# Nanobody design against a DUF2493 domain-containing protein

The target is a DUF2493 domain-containing protein from Eubacteriales.

Target sequence: MQKKRREKAVKLAIVGSRTMGEEFYELLEKNVPNGVTTILSGGAKGADSLARRVAQERKIPLEEILPNYKIFGKMAPIVRNREIVQKADLVLCLWDGASPGTRNVIALCMELNKPFQLLEPEL

Starting nanobody, numbered sequentially rather than by an antibody scheme: QVQLQESGGGLVQAGGSLRLSCAASGRTSSLFSMGWFRQAPGKEREFVATILLKAGITYYTDSVKGRFTISRDNAKNTVYLQMNSLKPDDTAVYYCAANGNKLYEVFGFEGDAYWGQGTQVTVSS

Backbone model:
């Protein structure tokens, strides 16, 4: 008898602007692909809170990667964002078109040749 | 379905400037990103710069950062490469590329991308 195929691990990073409130949950959720086995997020407000809700409602494990200010000081958010992008297989960005933190994540995805999808809702 | 036409190449002295243009025609509304690649004689084609057409976010290879600027005019379906402080090592055929895949990868232009015919840039000492 053939052995069951093992499901492939797929890590999805959900990142985005702190301005992304609950009104954007439906937009985010409908763009989360099937087969995601771990959600990565930064643990902040806005899009990161929506990531937590997606993880909870889809029953997908959540790994929050927090900035380490003791080690990296002012650079902690930048170092944390690089770690998120490096760990992810795919990045889903929910961006207000302005926030510099999310722009930095998109630029990191381009630098590291990390597949990403960019969602820019009207505010 | 999408056609790309480069222009603006030529001969320039080291330290000079050139501005390349790439006009897109056809089904341009489906394009997500555009960029520039270059190929010097005897070398492999290398990435130069890219821009996300809607978001305006740009990325550059290290050797051109601070000297080259990619920009877009979405009303004209055109991207530009402003090349300043040119060096002889910048001599190459410059190719425009465009991609409609919303799942972005910097080197994803090689698969489903549209390519222009190239424009020669020659930088003399």
């Amino acid at each position: 008898m053939q052995k069951k195929r093992r499901e492939k691990a797929v890590k999805l990073a959900i990142v985005g602007s702190r301005t992304m409130g609950e009104e954007f949950y439906e937009l985010l959720e409908k763009n989360v692909p099937n087969g995601v086995t771990t959600i990565l997020s930064g643990g902040a407000k806005g899009a990161d809170s929506l990531a937590r809700r997606v993880a909870q409602e889809r029953k997908i494990p959540l790994e929050e990667i927090l900035p380490n200010y003791k080690i990296f000081g002012k650079m902690a958010p930048i170092v944390r964002n690089r770690e998120i992008v490096q760990k992810a297989d795919l990045v889903l960005c929910l961006w207000d078109g302005a926030s510099p933190g999310t722009r930095n994540v998109i630029a990191l995805c381009m630098e590291l040749n990390k597949p990403f999808q960019l969602l820019e809702p009207e505010l | 379905q999408v056609q790309l036409q480069e222009s603006g190449g030529g001969l320039v002295q080291a330290g000079g400037s050139l501005r390349l243009s790439c006009a897109a025609s056809g089904r341009t509304s489906s394009l997500f990103s555009m960029g520039w690649f270059r190929q010097a004689p005897g070398k492999e084609r290398e990435f130069v710069a890219t821009i996300l057409l809607k978001a305006g976010i740009t990325y550059y290879t290290d050797s051109v950062k601070g000297r080259f600027t990619i920009s877009r005019d979405n009303a004209k379906n055109t991207v530009y490469l402003q090349m300043n402080s040119l060096k002889p090592d910048d001599t190459a055929v410059y190719y425009c590329a465009a991609n409609g895949n919303k799942l972005y990868e910097v080197f994803g232009f090689e698969g489903d991308a549209y390519w222009g015919q190239g424009t020669q840039v020659t930088v003399s000492s």

All structures and binding outcomes here are computer predictions, not measurements.

## 1. p.Tyr59Trp + p.Tyr104Leu

What happens when one binder tyrosine, in CDR2, grows and another, in CDR3, loses its ring?

Prediction: The candidate scores below the starting design, which remains the baseline. Tyr59 originally rests against target Met110 and Glu111, while Tyr104 lies against target Phe116 and shares a backbone hydrogen bond with it. The candidate cannot be placed reliably, and neither change can be blamed alone.

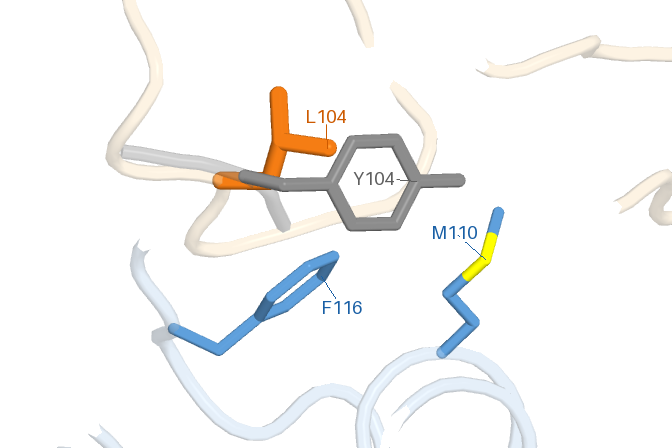
The p.Tyr104Leu change beside target Met110 and Phe116, with the old side chain gray, the new one orange and target residues blue. The close-ups each come from a single predicted structure, whose polar contacts are dashed; the description keeps to bonds found in a majority of the models.

## 2. p.Ile57Gly + p.Phe107Trp

Can the binder trade a CDR2 side chain for a larger ring in CDR3?

Prediction: This pair is expected to reduce affinity and is dropped. Ile57 contacts target Trp95, Arg103 and Ile106, and Phe107 meets target Asn113. No dependable complex emerges, but glycine plausibly leaves the isoleucine's patch uncovered.

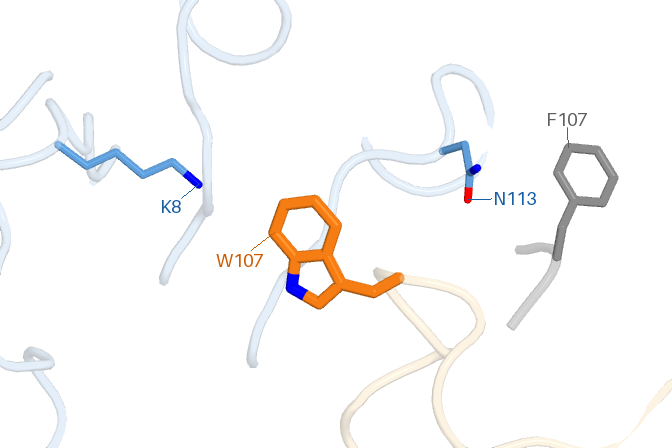
The p.Phe107Trp change, overlaid on the baseline pose, near target Lys8 and Asn113.

## 3. p.Thr50Arg + p.Leu52Lys

How do two positive charges fare in CDR2?

Prediction: They are predicted to be deleterious, so the baseline stands. Thr50 grazes target Met110, and Leu52 sits against both that methionine and target Phe116. The new arrangement is uncertain, though burying charges against these nonpolar groups would probably be costly.

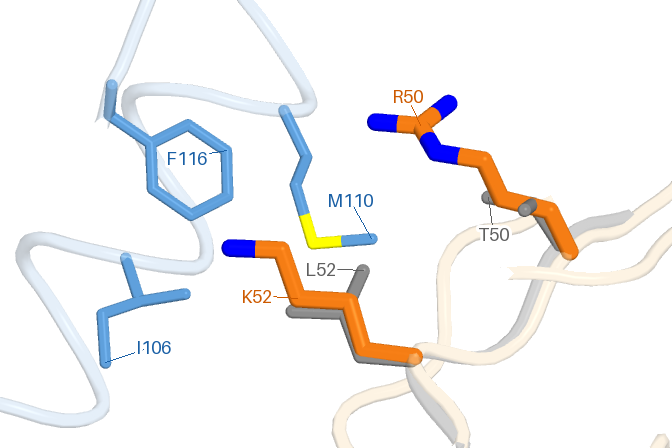
The p.Thr50Arg + p.Leu52Lys changes, overlaid on the baseline pose, with target Ile106, Met110 and Phe116.

## 4. p.Lys102Tyr + p.Tyr104Asp

What if CDR3 gains a ring at one position and swaps a ring for an acid at another?

Prediction: The result scores below the baseline and is set aside. Lys102 only brushes target Phe116 and Gln117, whereas Tyr104 lies against that phenylalanine. Aspartate may suit this neighbor poorly, but there is no trustworthy structure to confirm it.

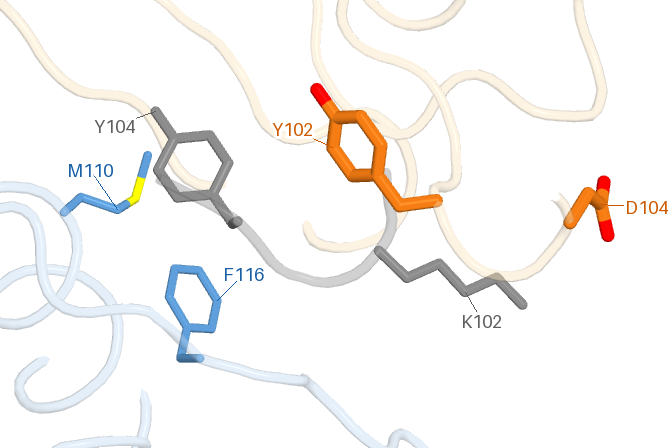
The p.Lys102Tyr + p.Tyr104Asp changes, overlaid on the baseline pose, with target Met110 and Phe116.

## 5. p.Tyr104Phe

Does removing just the hydroxyl from this CDR3 ring matter?

Prediction: The change is expected to enhance affinity, and Phe104 enters the baseline. It keeps the packing and backbone hydrogen bond with target Phe116 and adds contact with target Met110. Elsewhere, binder Ile57 reaches target Met110, and binder Lys102 settles against target Gln117. A wholly nonpolar ring seems better matched to this hydrophobic surface.

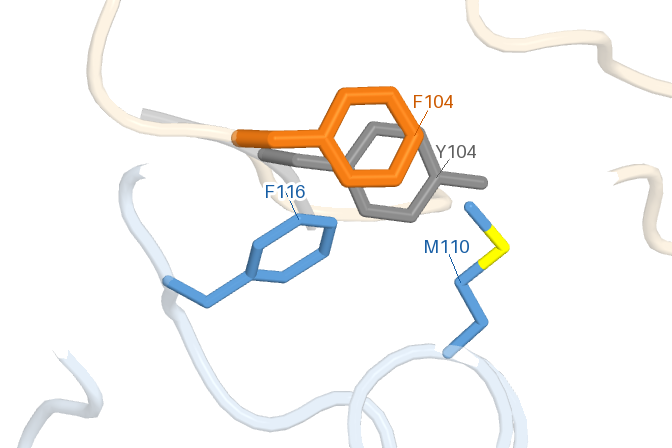
The p.Tyr104Phe change beside target Met110 and Phe116.

## 6. p.Glu105Asn

What follows when the neighboring CDR3 acid becomes a shorter, neutral amide?

Prediction: Asparagine is predicted to be deleterious here, and Glu105 stays. The glutamate leans on target Pro115, while its replacement only skims target Asn113 and Pro115. In this version of the loop, the shorter side chain may give up packing without gaining anything in return.

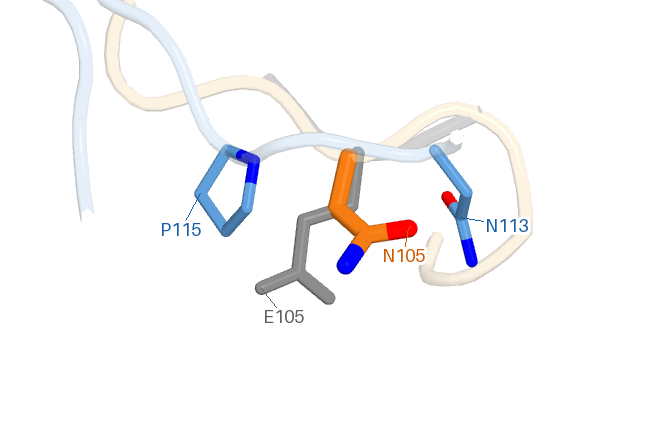
The p.Glu105Asn change beside target Asn113 and Pro115.

## 7. p.Leu52Ile

Are leucine and its isomer interchangeable in CDR2?

Prediction: Isoleucine scores below leucine, which is retained. Both contact target Met110 and Phe116. Nearby, binder Lys54 exchanges a hydrogen bond to the backbone of target Glu120 for a salt bridge with that residue. Branching closer to the backbone may shift the loop, but the contacts do not clearly explain the result.

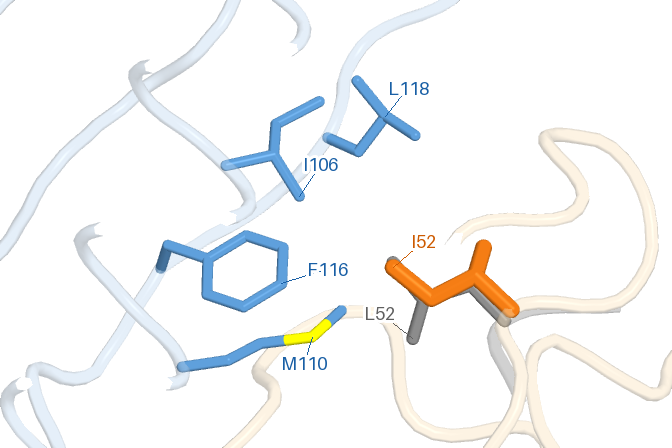
The p.Leu52Ile change among target Ile106, Met110, Phe116 and Leu118.

## 8. p.Leu52Val + p.Phe104Trp

Can a smaller CDR2 side chain and a larger CDR3 ring balance each other?

Prediction: The combination is expected to reduce affinity sharply and is discarded. Leu52 and Phe104 both press on target Met110 and Phe116. Reshaping both may spoil that shared fit, although the candidate's position on the target is unresolved.

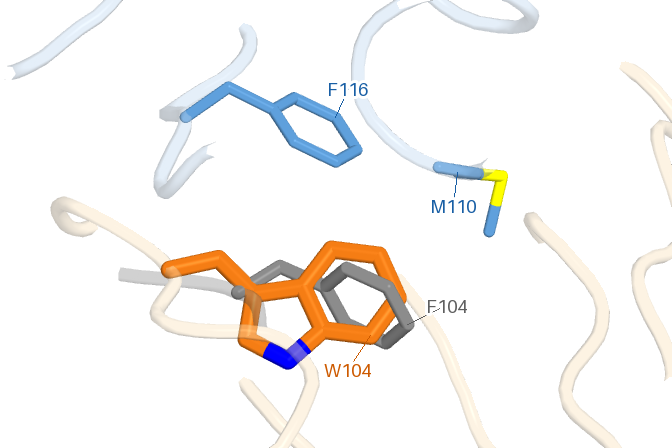
The p.Phe104Trp change beside target Met110 and Phe116.

## 9. p.Val106Ile + p.Phe107Gly

What comes of enlarging a CDR3 valine while removing the ring next to it?

Prediction: This candidate scores far above the baseline and replaces it. Beforehand, binder Val106 touches target Met110 and binder Phe107 touches target Asn113. Afterward, neither position holds a lasting contact. Binder Lys102 and Leu103 also lose their packing against target Gln117 and Leu90, respectively.

The contacts therefore do not explain the gain. Glycine might let the loop adopt a less strained shape, but its effect cannot be separated from the isoleucine's.

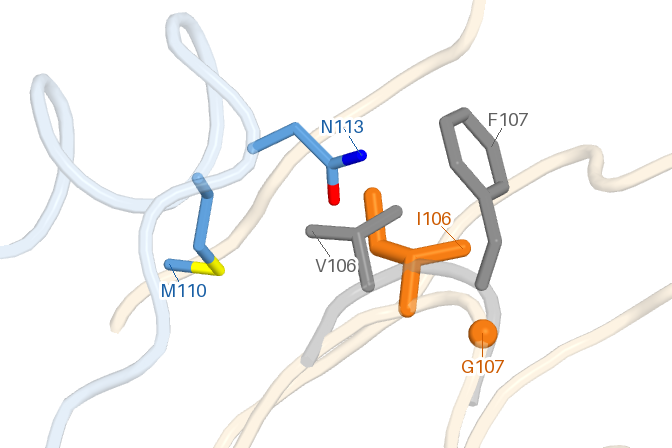
The p.Val106Ile + p.Phe107Gly changes near target Met110 and Asn113.

## 10. p.Gly56Glu + p.Phe104Trp + p.Glu105Leu

How does the binder respond to an added acid in CDR2 and more hydrophobic bulk in CDR3?

Prediction: The trio is predicted to be strongly deleterious and is not kept. In the baseline, Gly56 lightly meets target Arg103, Phe104 covers target Met110 and Phe116, and Glu105 rests on target Pro115. The candidate has no reliable placement. Trp104 again accompanies a large loss, which suggests crowding without isolating the cause.

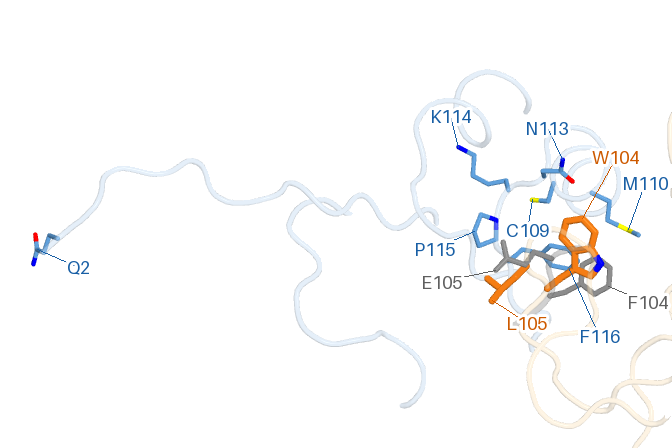
The p.Phe104Trp + p.Glu105Leu changes with target Gln2, Cys109, Met110, Asn113, Lys114, Pro115 and Phe116.

## 11. p.Asn101Ser

Does a smaller polar residue earlier in CDR3 make a difference?

Prediction: The change is predicted to be neutral, and the baseline keeps Asn101. Neither side chain consistently touches the target, which probably explains the indifference.

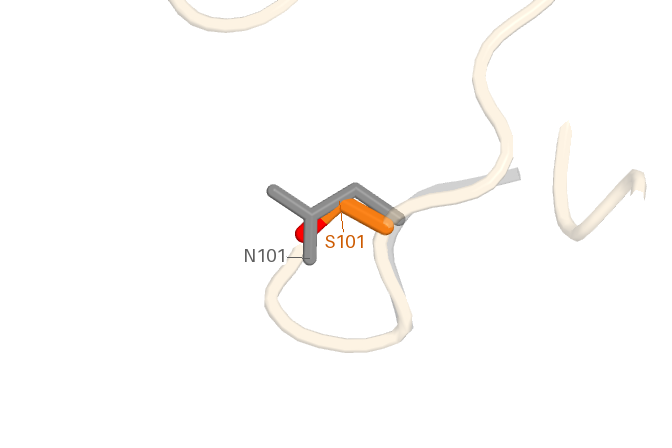
The p.Asn101Ser change, with no target residue close enough to draw.

## 12. p.Phe104Tyr

With CDR3 now altered further along, what does restoring the hydroxyl do?

Prediction: Tyrosine scores far below the baseline, so Phe104 remains. Either ring contacts target Met110 and Phe116, and the backbone hydrogen bond to the latter persists. Binder Lys54, however, loses its hydrogen bond to the backbone of target Glu120.

Merely reaching the methionine thus cannot account for phenylalanine's advantage. A cost for partly burying the hydroxyl would fit both direct comparisons.

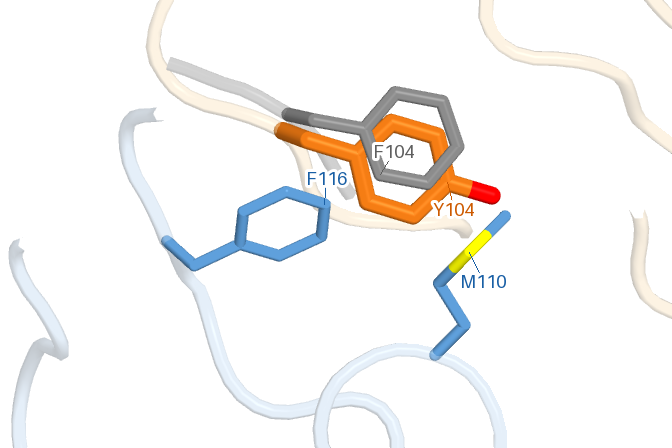
The p.Phe104Tyr change beside target Met110 and Phe116.

## 13. p.Thr50Trp + p.Ile57Phe

What do two new aromatic side chains bring to CDR2?

Prediction: They are expected to reduce affinity greatly, leaving the baseline unchanged. Thr50 only just reaches target Met110, while Ile57 already fits against target Trp95, Arg103 and Ile106. The rings may overfill this space, though the modelled complex is too uncertain to show it.

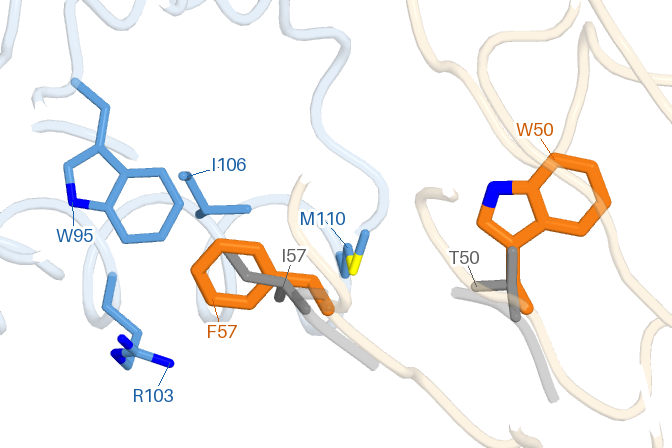
The p.Thr50Trp + p.Ile57Phe changes with target Trp95, Arg103, Ile106 and Met110.

## 14. p.Ile57Asp

How does an acid fare at this CDR2 position, close to a target arginine?

Prediction: Aspartate is predicted to be highly deleterious, and Ile57 is retained. Isoleucine offers a nonpolar surface to target Trp95, Arg103 and Ile106, and no convincing complex is found without it. Any attraction to the arginine is probably outweighed by lost packing and the cost of stripping water from a charge.

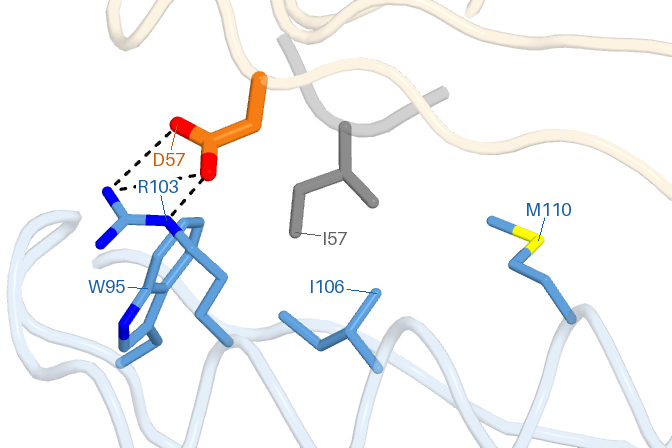
The p.Ile57Asp change among target Trp95, Arg103, Ile106 and Met110.

## 15. p.Leu52Thr + p.Gly56Ala + p.Tyr59Gln

What if two CDR2 residues become more polar and a glycine between them gains a methyl group?

Prediction: The candidate scores far below the baseline and goes no further. In that baseline, Leu52 contacts target Phe116, Gly56 grazes target Arg103, and Tyr59 lies against target Met110 and Glu111. Lost hydrophobic surface is a reasonable explanation, but the new geometry is unclear and the changes cannot be judged separately.

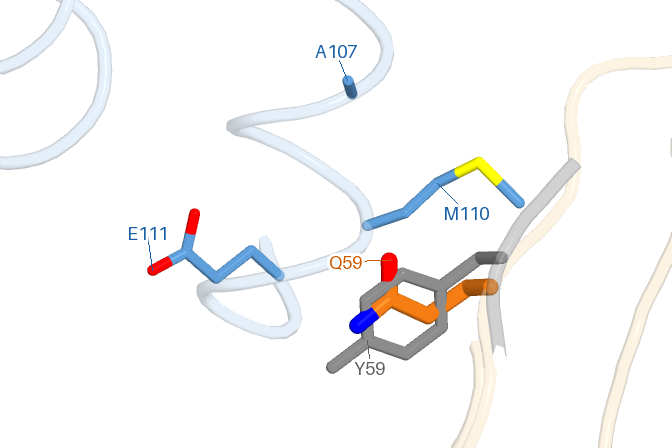
The p.Tyr59Gln change beside target Ala107, Met110 and Glu111.

## 16. p.Tyr59His

How does a smaller aromatic ring compare with this CDR2 tyrosine?

Prediction: Histidine is predicted to be beneficial and joins the baseline. It meets target Met110 and Glu111 just as tyrosine does, so the contacts alone give no reason for the gain. A compact, polar ring may suit the boundary between a nonpolar methionine and a charged glutamate.

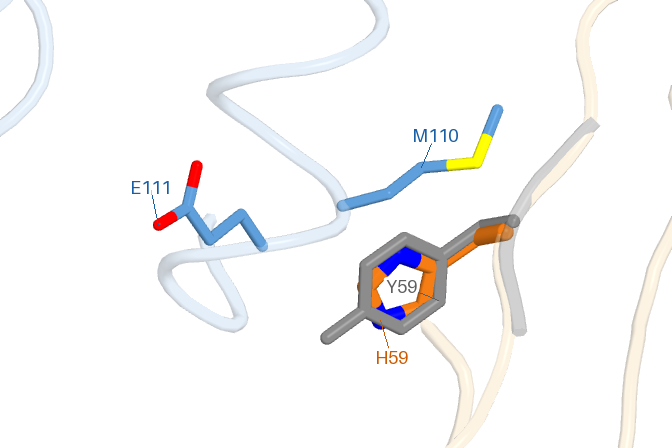
The p.Tyr59His change beside target Met110 and Glu111.

## 17. p.Ser33Ala + p.Leu103Ile + p.Glu105Asn

What happens when Asn105 returns to CDR3, accompanied by a nearby isoleucine and an alanine in CDR1?

Prediction: Together they are expected to enhance affinity, and all three are adopted. Binder position 33 has no stable target contact before or after. Ile103 contacts target Leu90, whereas leucine contacts target Pro115 and Phe116. Asn105 preserves the packing on target Pro115 and adds both packing and a hydrogen bond with target Asn113.

Elsewhere, binder Phe32 gains contact with target Phe116, and binder Ile106 reaches target Met110 and makes a backbone hydrogen bond to target Asn113. Asn105 is unfavorable alone in candidate 6, so either its value depends on the surrounding loop or its companions outweigh its cost.

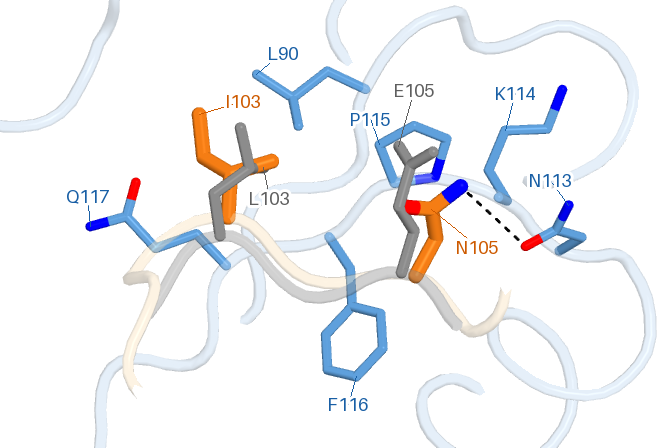
The p.Leu103Ile + p.Glu105Asn changes with target Leu90, Asn113, Lys114, Pro115, Phe116 and Gln117.

## The resulting design

Candidate 17 is the best overall, scoring far above the starting nanobody with a confidently modelled interface. It carries p.Ser33Ala + p.Tyr59His + p.Leu103Ile + p.Tyr104Phe + p.Glu105Asn + p.Val106Ile + p.Phe107Gly.

Final sequence: QVQLQESGGGLVQAGGSLRLSCAASGRTSSLFAMGWFRQAPGKEREFVATILLKAGITHYTDSVKGRFTISRDNAKNTVYLQMNSLKPDDTAVYYCAANGNKIFNIGGFEGDAYWGQGTQVTVSS

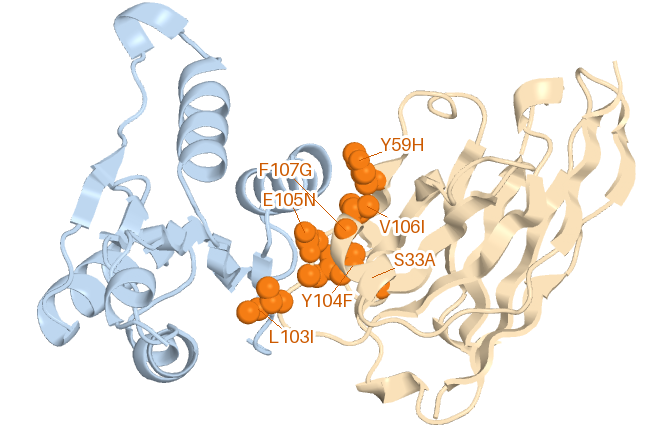
The whole final complex, with the target pale blue, the binder pale orange and side chains that differ from the start as orange spheres.

## What does this target want from a binder?

The predictions favor closely fitted nonpolar side chains around target Met110 and Phe116. On the binder, that means leucine at 52 and phenylalanine at 104, whose backbone also pairs with the target's strand. Binder Ile57 extends the coverage across target Trp95 and the helix bearing Arg103, Ile106 and Ala107.

Around this core, they favor histidine at binder position 59, beside target Glu111, and the binder pair Ile106 and Gly107. In the final model, both of those residues make backbone hydrogen bonds to target Asn113, which binder Asn105 also engages, while binder Ile103 covers target Leu90. These CDR3 choices are supported only in combination.

The predictions argue against a charge at binder position 57, a hydroxyl on the ring at 104, and even isoleucine at 52. Tryptophan at 104, bulky residues at 50 and polar residues at 52 also look unfavorable, though they appear only alongside other changes. Overall, the predictions favor side chains whose shape and polarity match the site over those that simply add bulk or contacts.